Student: The target is a DUF995 domain-containing protein from Litoreibacter, possibly just one domain of it: MRVFVASLIAMSVLATGASADGFKRIMTEAEYLSIVAGKNYCNETGCWKARKNGRMTGKFGKAKFKAKWKWHKGFGCRSGTLGGKKVPDDCQLFEVSGKKLRVTRNQGRGKQVVYSHN

The starting binder is a nanobody: QVQLQESGGGLVQPGGSLRLSCAASGSIADFIEIGWYRQAPGKQREQVATITRNGRLYYADSVKGRFTISRDNAKNTVYLQMNSLKPEDTAVYYCNALGLDKSSDPSHSWGQGTQVTVSS

Backbone model:
Amino acid sequence: MRVFVASLIAMSVLATGASADGFKRIMTEAEYLSIVAGKNYCNETGCWKARKNGRMTGKFGKAKFKAKWKWHKGFGCRSGTLGGKKVPDDCQLFEVSGKKLRVTRNQGRGKQVVYSHN
Amino acid sequence: QVQLQESGGGLVQPGGSLRLSCAASGSIADFIEIGWYRQAPGKQREQVATITRNGRLYYADSVKGRFTISRDNAKNTVYLQMNSLKPEDTAVYYCNALGLDKSSDPSHSWGQGTQVTVSS
Repeated sequence: MRVFVASLIAMSVLATGASADGFKRIMTEAEYLSIVAGKNYCNETGCWKARKNGRMTGKFGKAKFKAKWKWHKGFGCRSGTLGGKKVPDDCQLFEVSGKKLRVTRNQGRGKQVVYSHN
Repeated sequence: QVQLQESGGGLVQPGGSLRLSCAASGSIADFIEIGWYRQAPGKQREQVATITRNGRLYYADSVKGRFTISRDNAKNTVYLQMNSLKPEDTAVYYCNALGLDKSSDPSHSWGQGTQVTVSS
């Protein structure tokens, strides 16, 4: 009587959609609200904050950033102005690792920018 | 992709004046803000004076009342008039513009810098 035990070892290799750098994608509006909303995210050019009511505020240099955000099909979409000048609308892929937030423009196909909060 | 070129630096005695110019390769009306930073030996680069697209002004406390930023949109040039210069104003002065890069992210462009030396 021969018993073939198919090893489940191969399924552990297929489990990783996670990035090697420890970033995990934010998939839902509820996750975005829990993880991102209310925190002041900064890089070398400035800071921004998304609020639970769908507003965004920030400052880059001395210029005020004002925008609105909505969650759409796994992306955070924003429209607004920087220093009174319209910033092109964009739907962005969000990933989190601790205090770091990686934002990828153009539904994950564009430039990546990393921010940190305190 | 914008190029910024500073000029007007030099050696001046305490109490003297200099006028710095920054010529831009593109329209300065299109920047979010443009202005001047400086870096003295052994110190961090600091913002000195900035004018935003809507005309709002910023001055560092150490230069208020002595320095005046202005712009000429027709010449794509930003100026820094520096009066009542002190030895502590000695630094490399950099023009800086904040704009959107081709990915529409906020991005700084820097000039090469011009030396200002205030020495008795």

How does it sit?

Tutor: Every structure and binding outcome here is computed, and none is measured. Residues are numbered sequentially along each chain, not by an antibody scheme.

In CDR1, Asp30 makes a backbone hydrogen bond to the target's Lys85, Ile32 lies against its Leu82 and Lys85, and Glu33 meets its Gly61 and the Lys62 backbone. In CDR2, Arg53 and Tyr58 rest on the target's Lys85 and Lys62, respectively, with Arg56 near its like-charged Lys64. In CDR3, Leu98 and Pro106 cover the target's Phe60, Pro106 also reaching Leu82. The binder's Asp101 and Asp105 form salt bridges with the target's Lys111, and Asp105 with its Arg105 too.

Student: Call the best design so far the template. Do the replacements glutamine in place of Leu98 and tyrosine in place of Ser104 weaken its hold?

Tutor: Yes, the predicted hold is greatly reduced. In the template these CDR3 residues touch the target's Phe60 and Pro88, respectively, but the variant has no reliable placement. Lost hydrophobic contact at 98 or added bulk at 104 could be responsible.

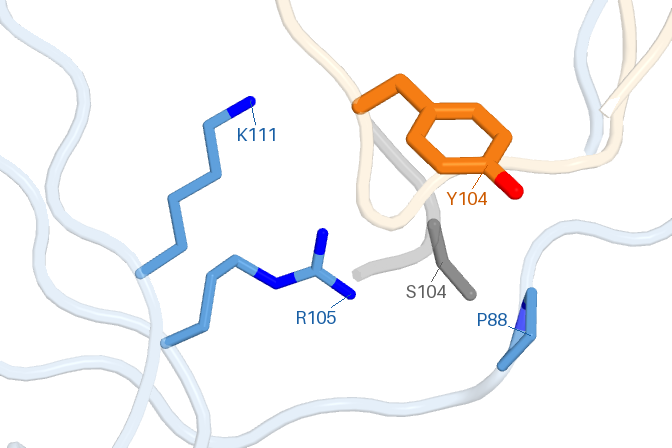
Tyrosine in place of Ser104, laid onto the earlier pose near the target's Pro88, Arg105 and Lys111, with the old side chain gray, the new one orange and target residues blue. Dashes in these pictures mark polar contacts in a single prediction; the discussion ignores those that don't recur across predictions.

Student: Is binding gained or reduced with glutamate in place of both Tyr58 and Asp105?

Tutor: Sharply reduced, the prediction says. Tyr58 leans on the target's Lys62 and Asp105 pairs with its Arg105 and Lys111, whereas the variant finds no dependable pose. Extra negative charge evidently isn't enough on this basic surface, though neither replacement can be singled out.

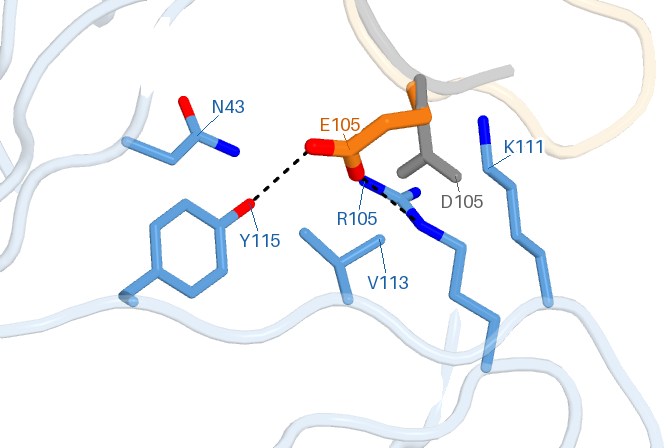
Glutamate in place of Asp105, with the target's Asn43, Arg105, Lys111, Val113 and Tyr115.

Student: Does tyrosine in place of Arg53 make the binder stickier?

Tutor: Yes, it is predicted to be stickier. Arginine touches only the target's Lys85, while tyrosine also covers Gly83 and Gly84. Glycines leave backbone exposed, which may suit a flat ring. Although the binder's Asp30 loses its hydrogen bond to Lys85, this becomes the template.

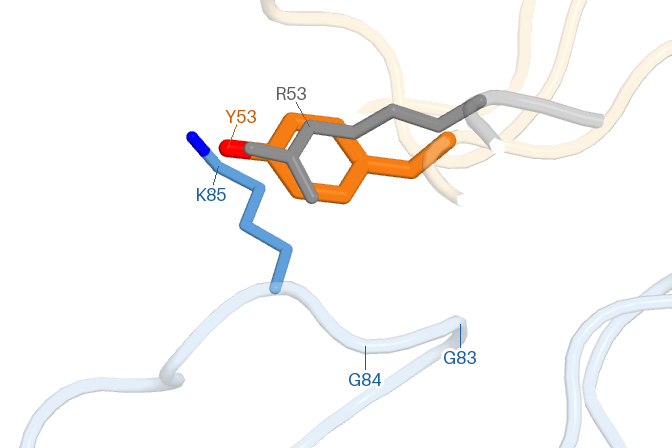
Tyrosine in place of Arg53, with the target's Gly83, Gly84 and Lys85.

Student: Does tyrosine in place of Leu98 leave the target bound more firmly than the template does?

Tutor: No, far less firmly in the model. Leucine sits against the target's Phe60, and with tyrosine no convincing complex emerges. This replacement stands alone, so I infer that the site suits a compact hydrophobic group better than a large, polar-tipped ring.

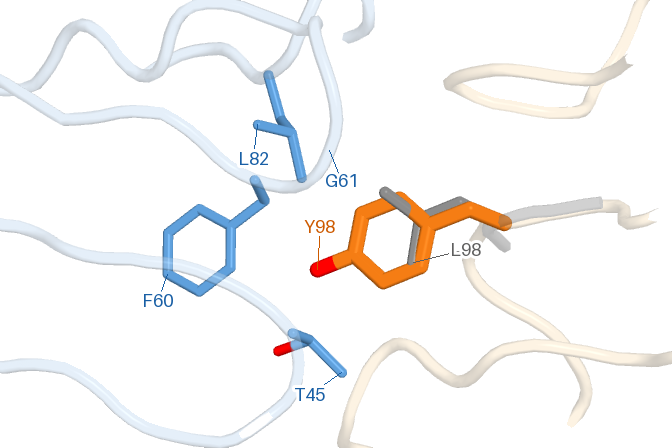
Tyrosine in place of Leu98, laid onto the earlier pose near the target's Thr45, Phe60, Gly61 and Leu82.

Student: Would lysine in place of Leu98, with glutamine in place of Ser107, count as affinity maturation?

Tutor: No, predicted affinity erodes badly. The binder adopts a different pose, with Lys98 forming a salt bridge to the target's Glu44 instead of covering Phe60. Position 107 loses its faint contact with the target's Thr45. The result fits a need for leucine at 98, without isolating it.

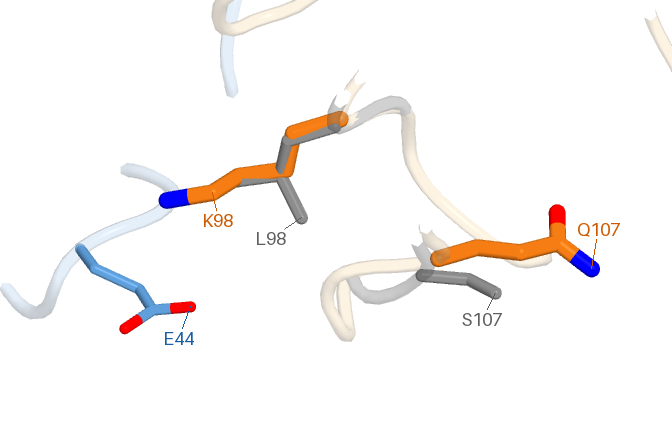
Lysine in place of Leu98 and glutamine in place of Ser107, with the old binder laid onto the new pose and the target's Glu44 drawn.

Student: Does glycine in place of Ser104 loosen the hold?

Tutor: No, the computed hold becomes firmer, and this is the new template. Serine presses on the target's Pro88, whereas glycine merely grazes Pro88 and Arg78. The binder's Asp30 also regains its bond to the target's Lys85. Removing the side chain may relieve crowding or let CDR3 bend more comfortably.

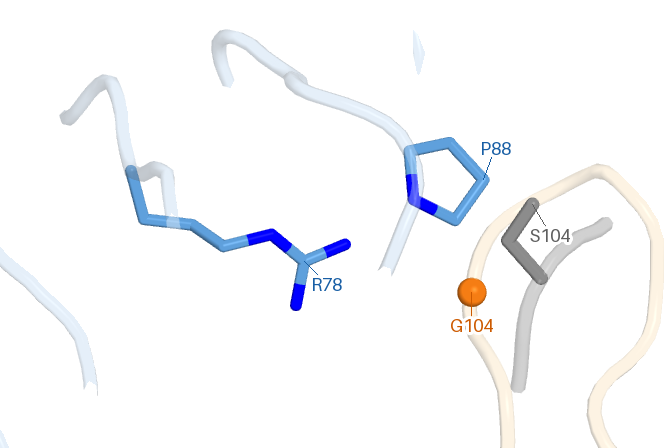
Glycine in place of Ser104, with the target's Arg78 and Pro88.

Student: Is binding gained or reduced with leucine in place of Phe31 and lysine in place of Arg56?

Tutor: Gained, by prediction, and both are carried forward. Position 31 has no consistent target contact either way. Arg56 has none in the template, and Lys56 lies near the target's Lys64, a like charge. The contacts don't explain this gain.

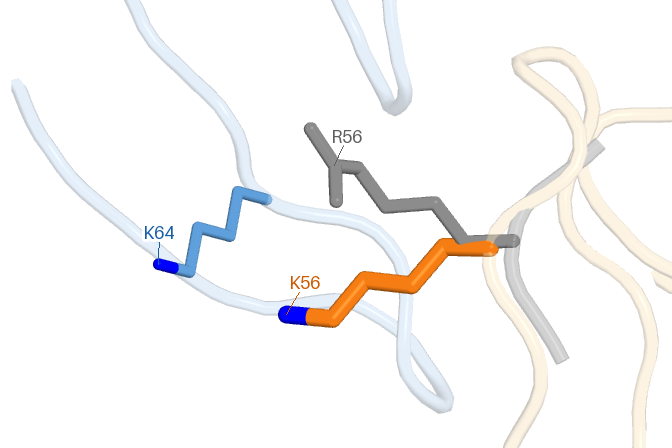
Lysine in place of Arg56, with the target's Lys64.

Student: Does going back to arginine in place of Tyr53 make it stickier?

Tutor: No, it is modelled as about equally sticky, so tyrosine stays. Arginine keeps the contact with the target's Lys85 but drops Gly84. Meanwhile the binder's Leu100 gains contact with Lys85, and its framework Gln47 leaves the target's Lys62. Tyrosine's earlier advantage apparently depends on the surrounding sequence.

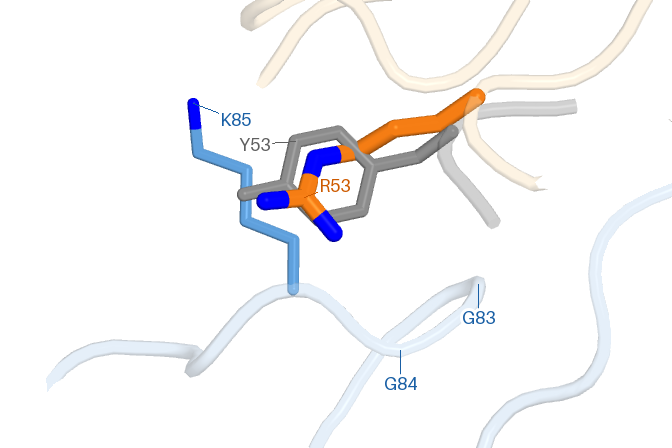
Arginine in place of Tyr53, with the target's Gly83, Gly84 and Lys85.

Student: With phenylalanine in place of Tyr53 and leucine in place of Asn54, is the target bound more firmly?

Tutor: No, less firmly, according to the prediction. Phe53 keeps the target's Lys85 but loses Gly84, while Leu54 settles against Gly83, which asparagine only brushes. The backbone bond to Lys85 passes from the binder's Asp30 to Ala29. Both replacements remove polar groups, and either might be the cost.

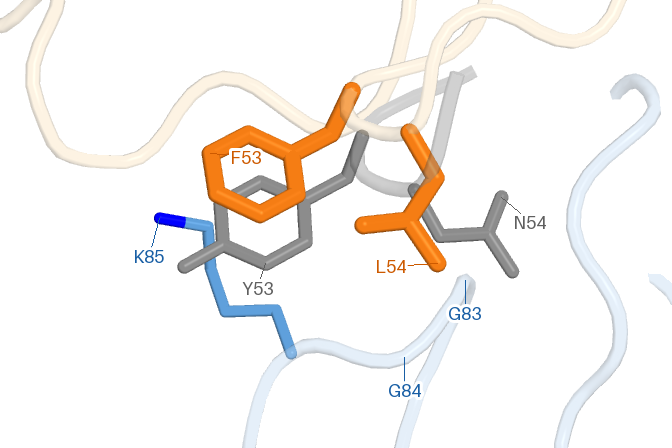
Phenylalanine in place of Tyr53 and leucine in place of Asn54, with the target's Gly83, Gly84 and Lys85.

Student: Would valine in place of Thr52, with phenylalanine in place of Ser107, mature affinity?

Tutor: Yes, predicted affinity improves, and both enter the template. Threonine contacts the target's Lys62, and valine adds Ala63 and Gly83. Trading a hydroxyl for a methyl plausibly suits those small nonpolar neighbours. Phe107, like serine, only skims the target's Thr45. The visible change is at 52, but the credit belongs to the pair.

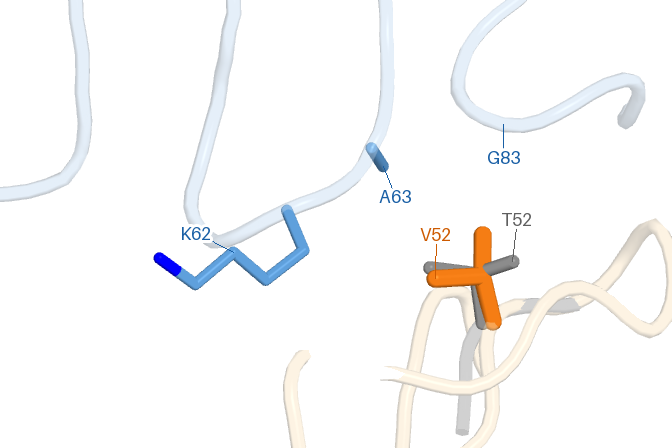
Valine in place of Thr52, with the target's Lys62, Ala63 and Gly83.

Student: Do isoleucine in place of Tyr53 and serine in place of Gly104 reduce the hold?

Tutor: Yes, the modelled hold falls steeply. Isoleucine touches the target's Gly83 and Lys85 but misses Gly84, and serine presses on Pro88 again. The binder's Val52 loses contact with Gly83, its Asn54 loses a backbone hydrogen bond there, and its Leu100 leaves the target's Val87. Both loops seem disturbed.

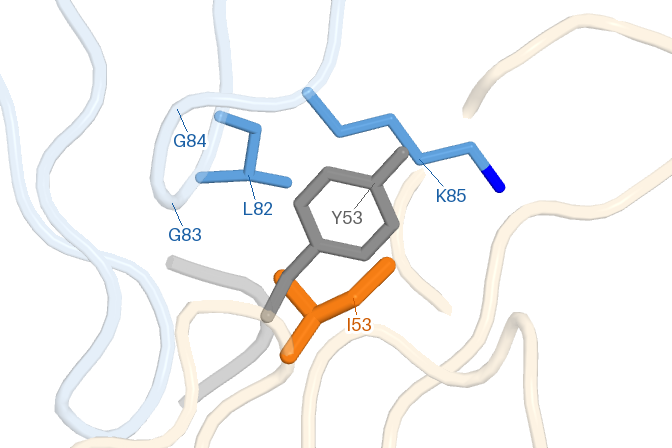
Isoleucine in place of Tyr53, with the target's Leu82, Gly83, Gly84 and Lys85.

Student: Is binding gained or reduced with isoleucine in place of Asp101?

Tutor: Reduced, in the prediction. Isoleucine still touches the target's Lys111 but cannot pair with its charge. The binder's Asp105 loses its own salt bridge to that lysine, and Ser103 loses contact too. Asp101 probably holds Lys111 where its neighbours can reach it.

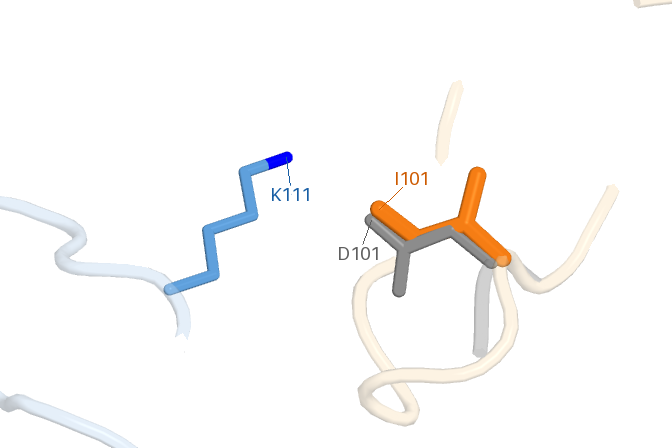
Isoleucine in place of Asp101, with the target's Lys111.

Student: Do glutamine in place of Gly104 and methionine in place of Phe107 make it stickier?

Tutor: No, it is expected to be much less sticky. Glutamine lies against the target's Pro88, while position 107 still only skirts Thr45. The binder's Tyr53 and Leu100 lose the target's Gly83 and Val87, respectively. A side chain at 104 may shift the binder, though methionine could contribute.

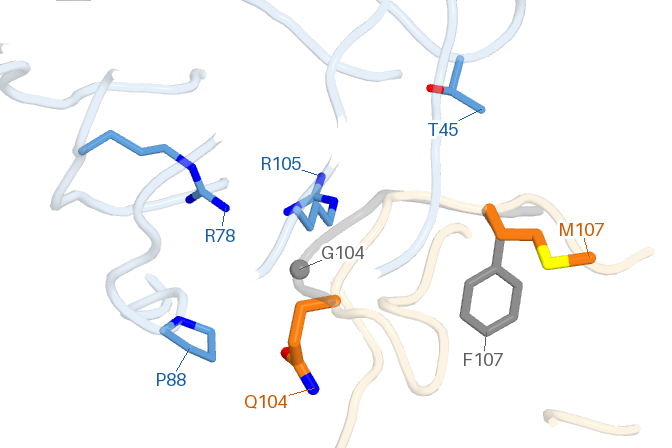
Glutamine in place of Gly104 and methionine in place of Phe107, with the target's Thr45, Arg78, Pro88 and Arg105.

Student: Does proline in place of Gly104 leave the target bound more firmly?

Tutor: No, the computed binding is far weaker. Proline adds closer contact with the target's Pro88 and a backbone hydrogen bond to its Arg105, while the binder's Tyr53 loses Gly83. This lone replacement suggests that room or backbone freedom at 104 matters more than added contacts.

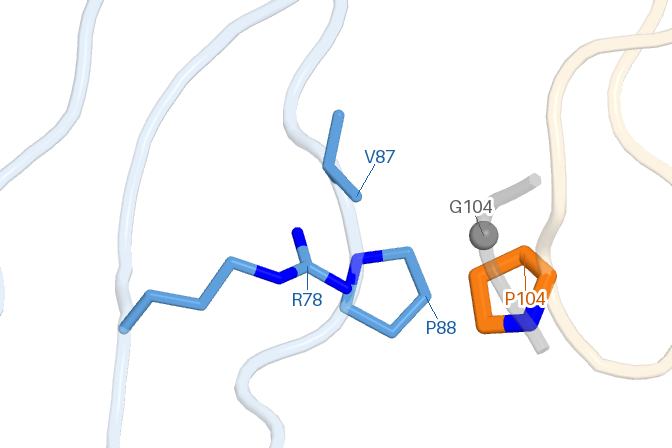
Proline in place of Gly104, with the target's Arg78, Val87 and Pro88.

Student: Would tyrosine in place of Asn54, with arginine in place of Gly104, be affinity-maturing?

Tutor: No, predicted affinity erodes severely. In the template, Asn54 nestles against the target's Gly83 and bonds to it backbone to backbone, while Gly104 lightly touches its Arg78 and Pro88. The variant has no trustworthy pose. Bulk at either site, or repulsion from Arg78, could explain it.

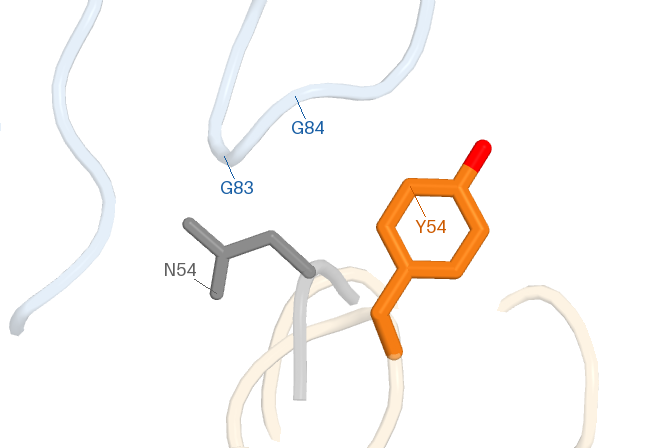
Tyrosine in place of Asn54, with the target's Gly83 and Gly84.

Student: Do leucine in place of Val52 and aspartate in place of Lys102 reduce the hold?

Tutor: Yes, the predicted hold is reduced. Leucine keeps the target's Lys62 and Ala63, but positions 52, 53 and 54 all lose Gly83, perhaps because the longer side chain props CDR2 away. Lys102 just brushes the target's Pro88 and aspartate finds no steady partner, so its share is unclear.

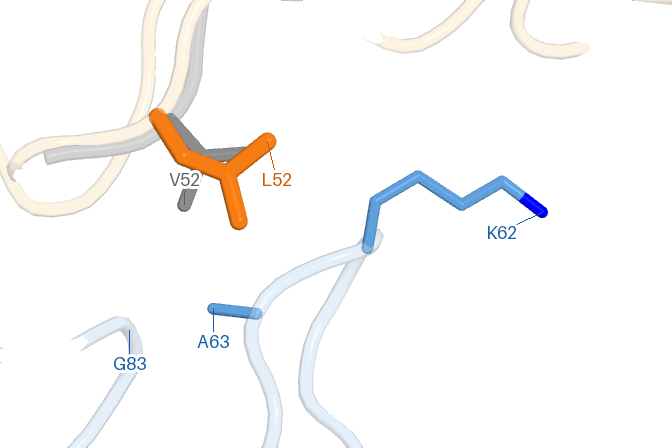
Leucine in place of Val52, with the target's Lys62, Ala63 and Gly83.

Student: Is binding gained or reduced with serine in place of Asp30 and isoleucine in place of Pro106?

Tutor: Greatly reduced, as modelled. Ser30 only grazes the target's Lys85, without aspartate's backbone bond. Isoleucine covers the target's Phe60 and Leu82 as proline does, yet the binder's Asp101 and Ser103 let go of Lys111. Proline may brace CDR3, though the two effects can't be separated.

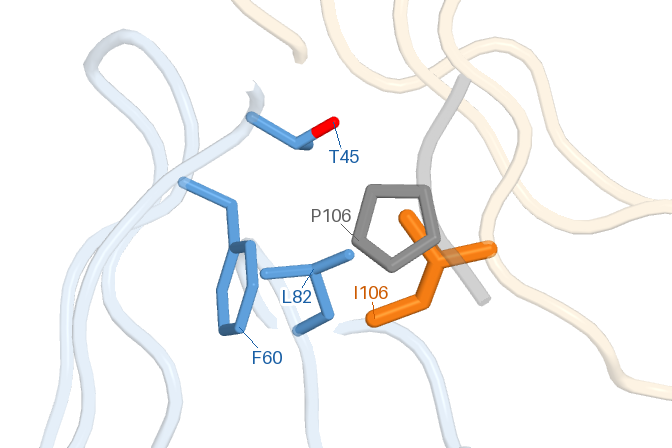
Isoleucine in place of Pro106, with the target's Thr45, Phe60 and Leu82.

Student: Does phenylalanine in place of Leu100 make it stickier?

Tutor: No, it is predicted to be far less sticky. Leucine touches the target's Val87, and the ring adds Leu82, Lys85 and Pro88, but the binder's Ile32 loses Lys85. The ring may intrude on CDR1's space, so touching more need not mean fitting better.

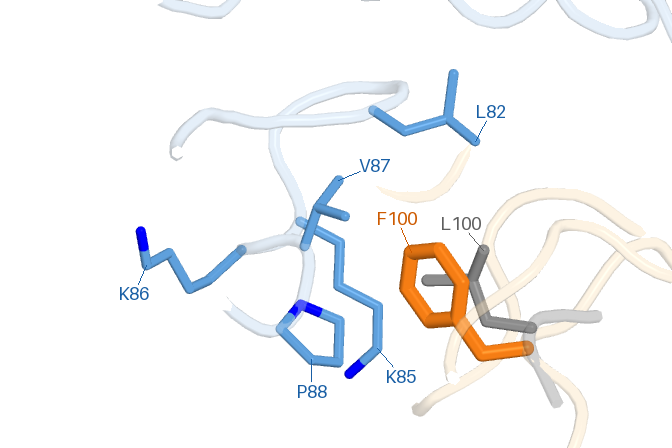
Phenylalanine in place of Leu100, with the target's Leu82, Lys85, Lys86, Val87 and Pro88.

Student: Which design is best overall?

Tutor: The template carrying Leu31, Val52, Tyr53, Lys56, Gly104 and Phe107. It is predicted to bind far better than the start, with a confidently modelled interface: QVQLQESGGGLVQPGGSLRLSCAASGSIADLIEIGWYRQAPGKQREQVATIVYNGKLYYADSVKGRFTISRDNAKNTVYLQMNSLKPEDTAVYYCNALGLDKSGDPFHSWGQGTQVTVSS

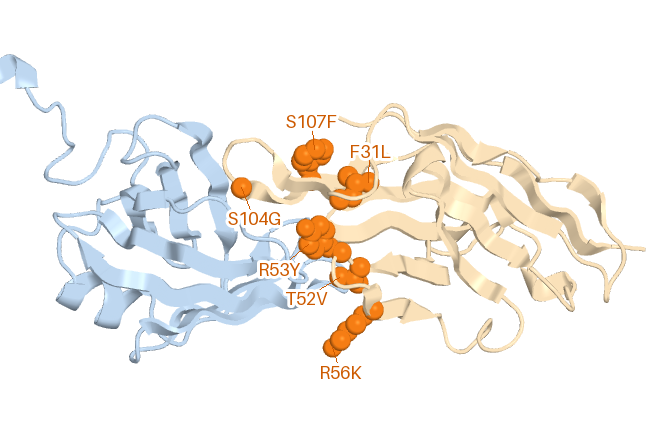
The final complex, with the target pale blue, the binder pale orange and the side chains that differ from the start as orange spheres.

Student: What does this target want from a binder?

Tutor: The predictions favor compact hydrophobic residues in CDR3: Leu98 and Pro106 over the target's Phe60, and Leu100 on its Val87. They favor Asp101 and Asp105 facing its Lys111 and Arg105, and glycine at binder position 104.

Along the target's Gly83 to Lys85 loop, they favor a close-fitting CDR2 with Val52, Tyr53 and Asn54, although arginine can match tyrosine in some settings. The binder's Asp30 and Ile32 support the contact with Lys85, while its Glu33 and Tyr58 engage the target's Lys62.

They disfavor aromatic rings at 98 and 100, losing the charge at 101, and side chains at 104, even when such replacements add contacts of their own.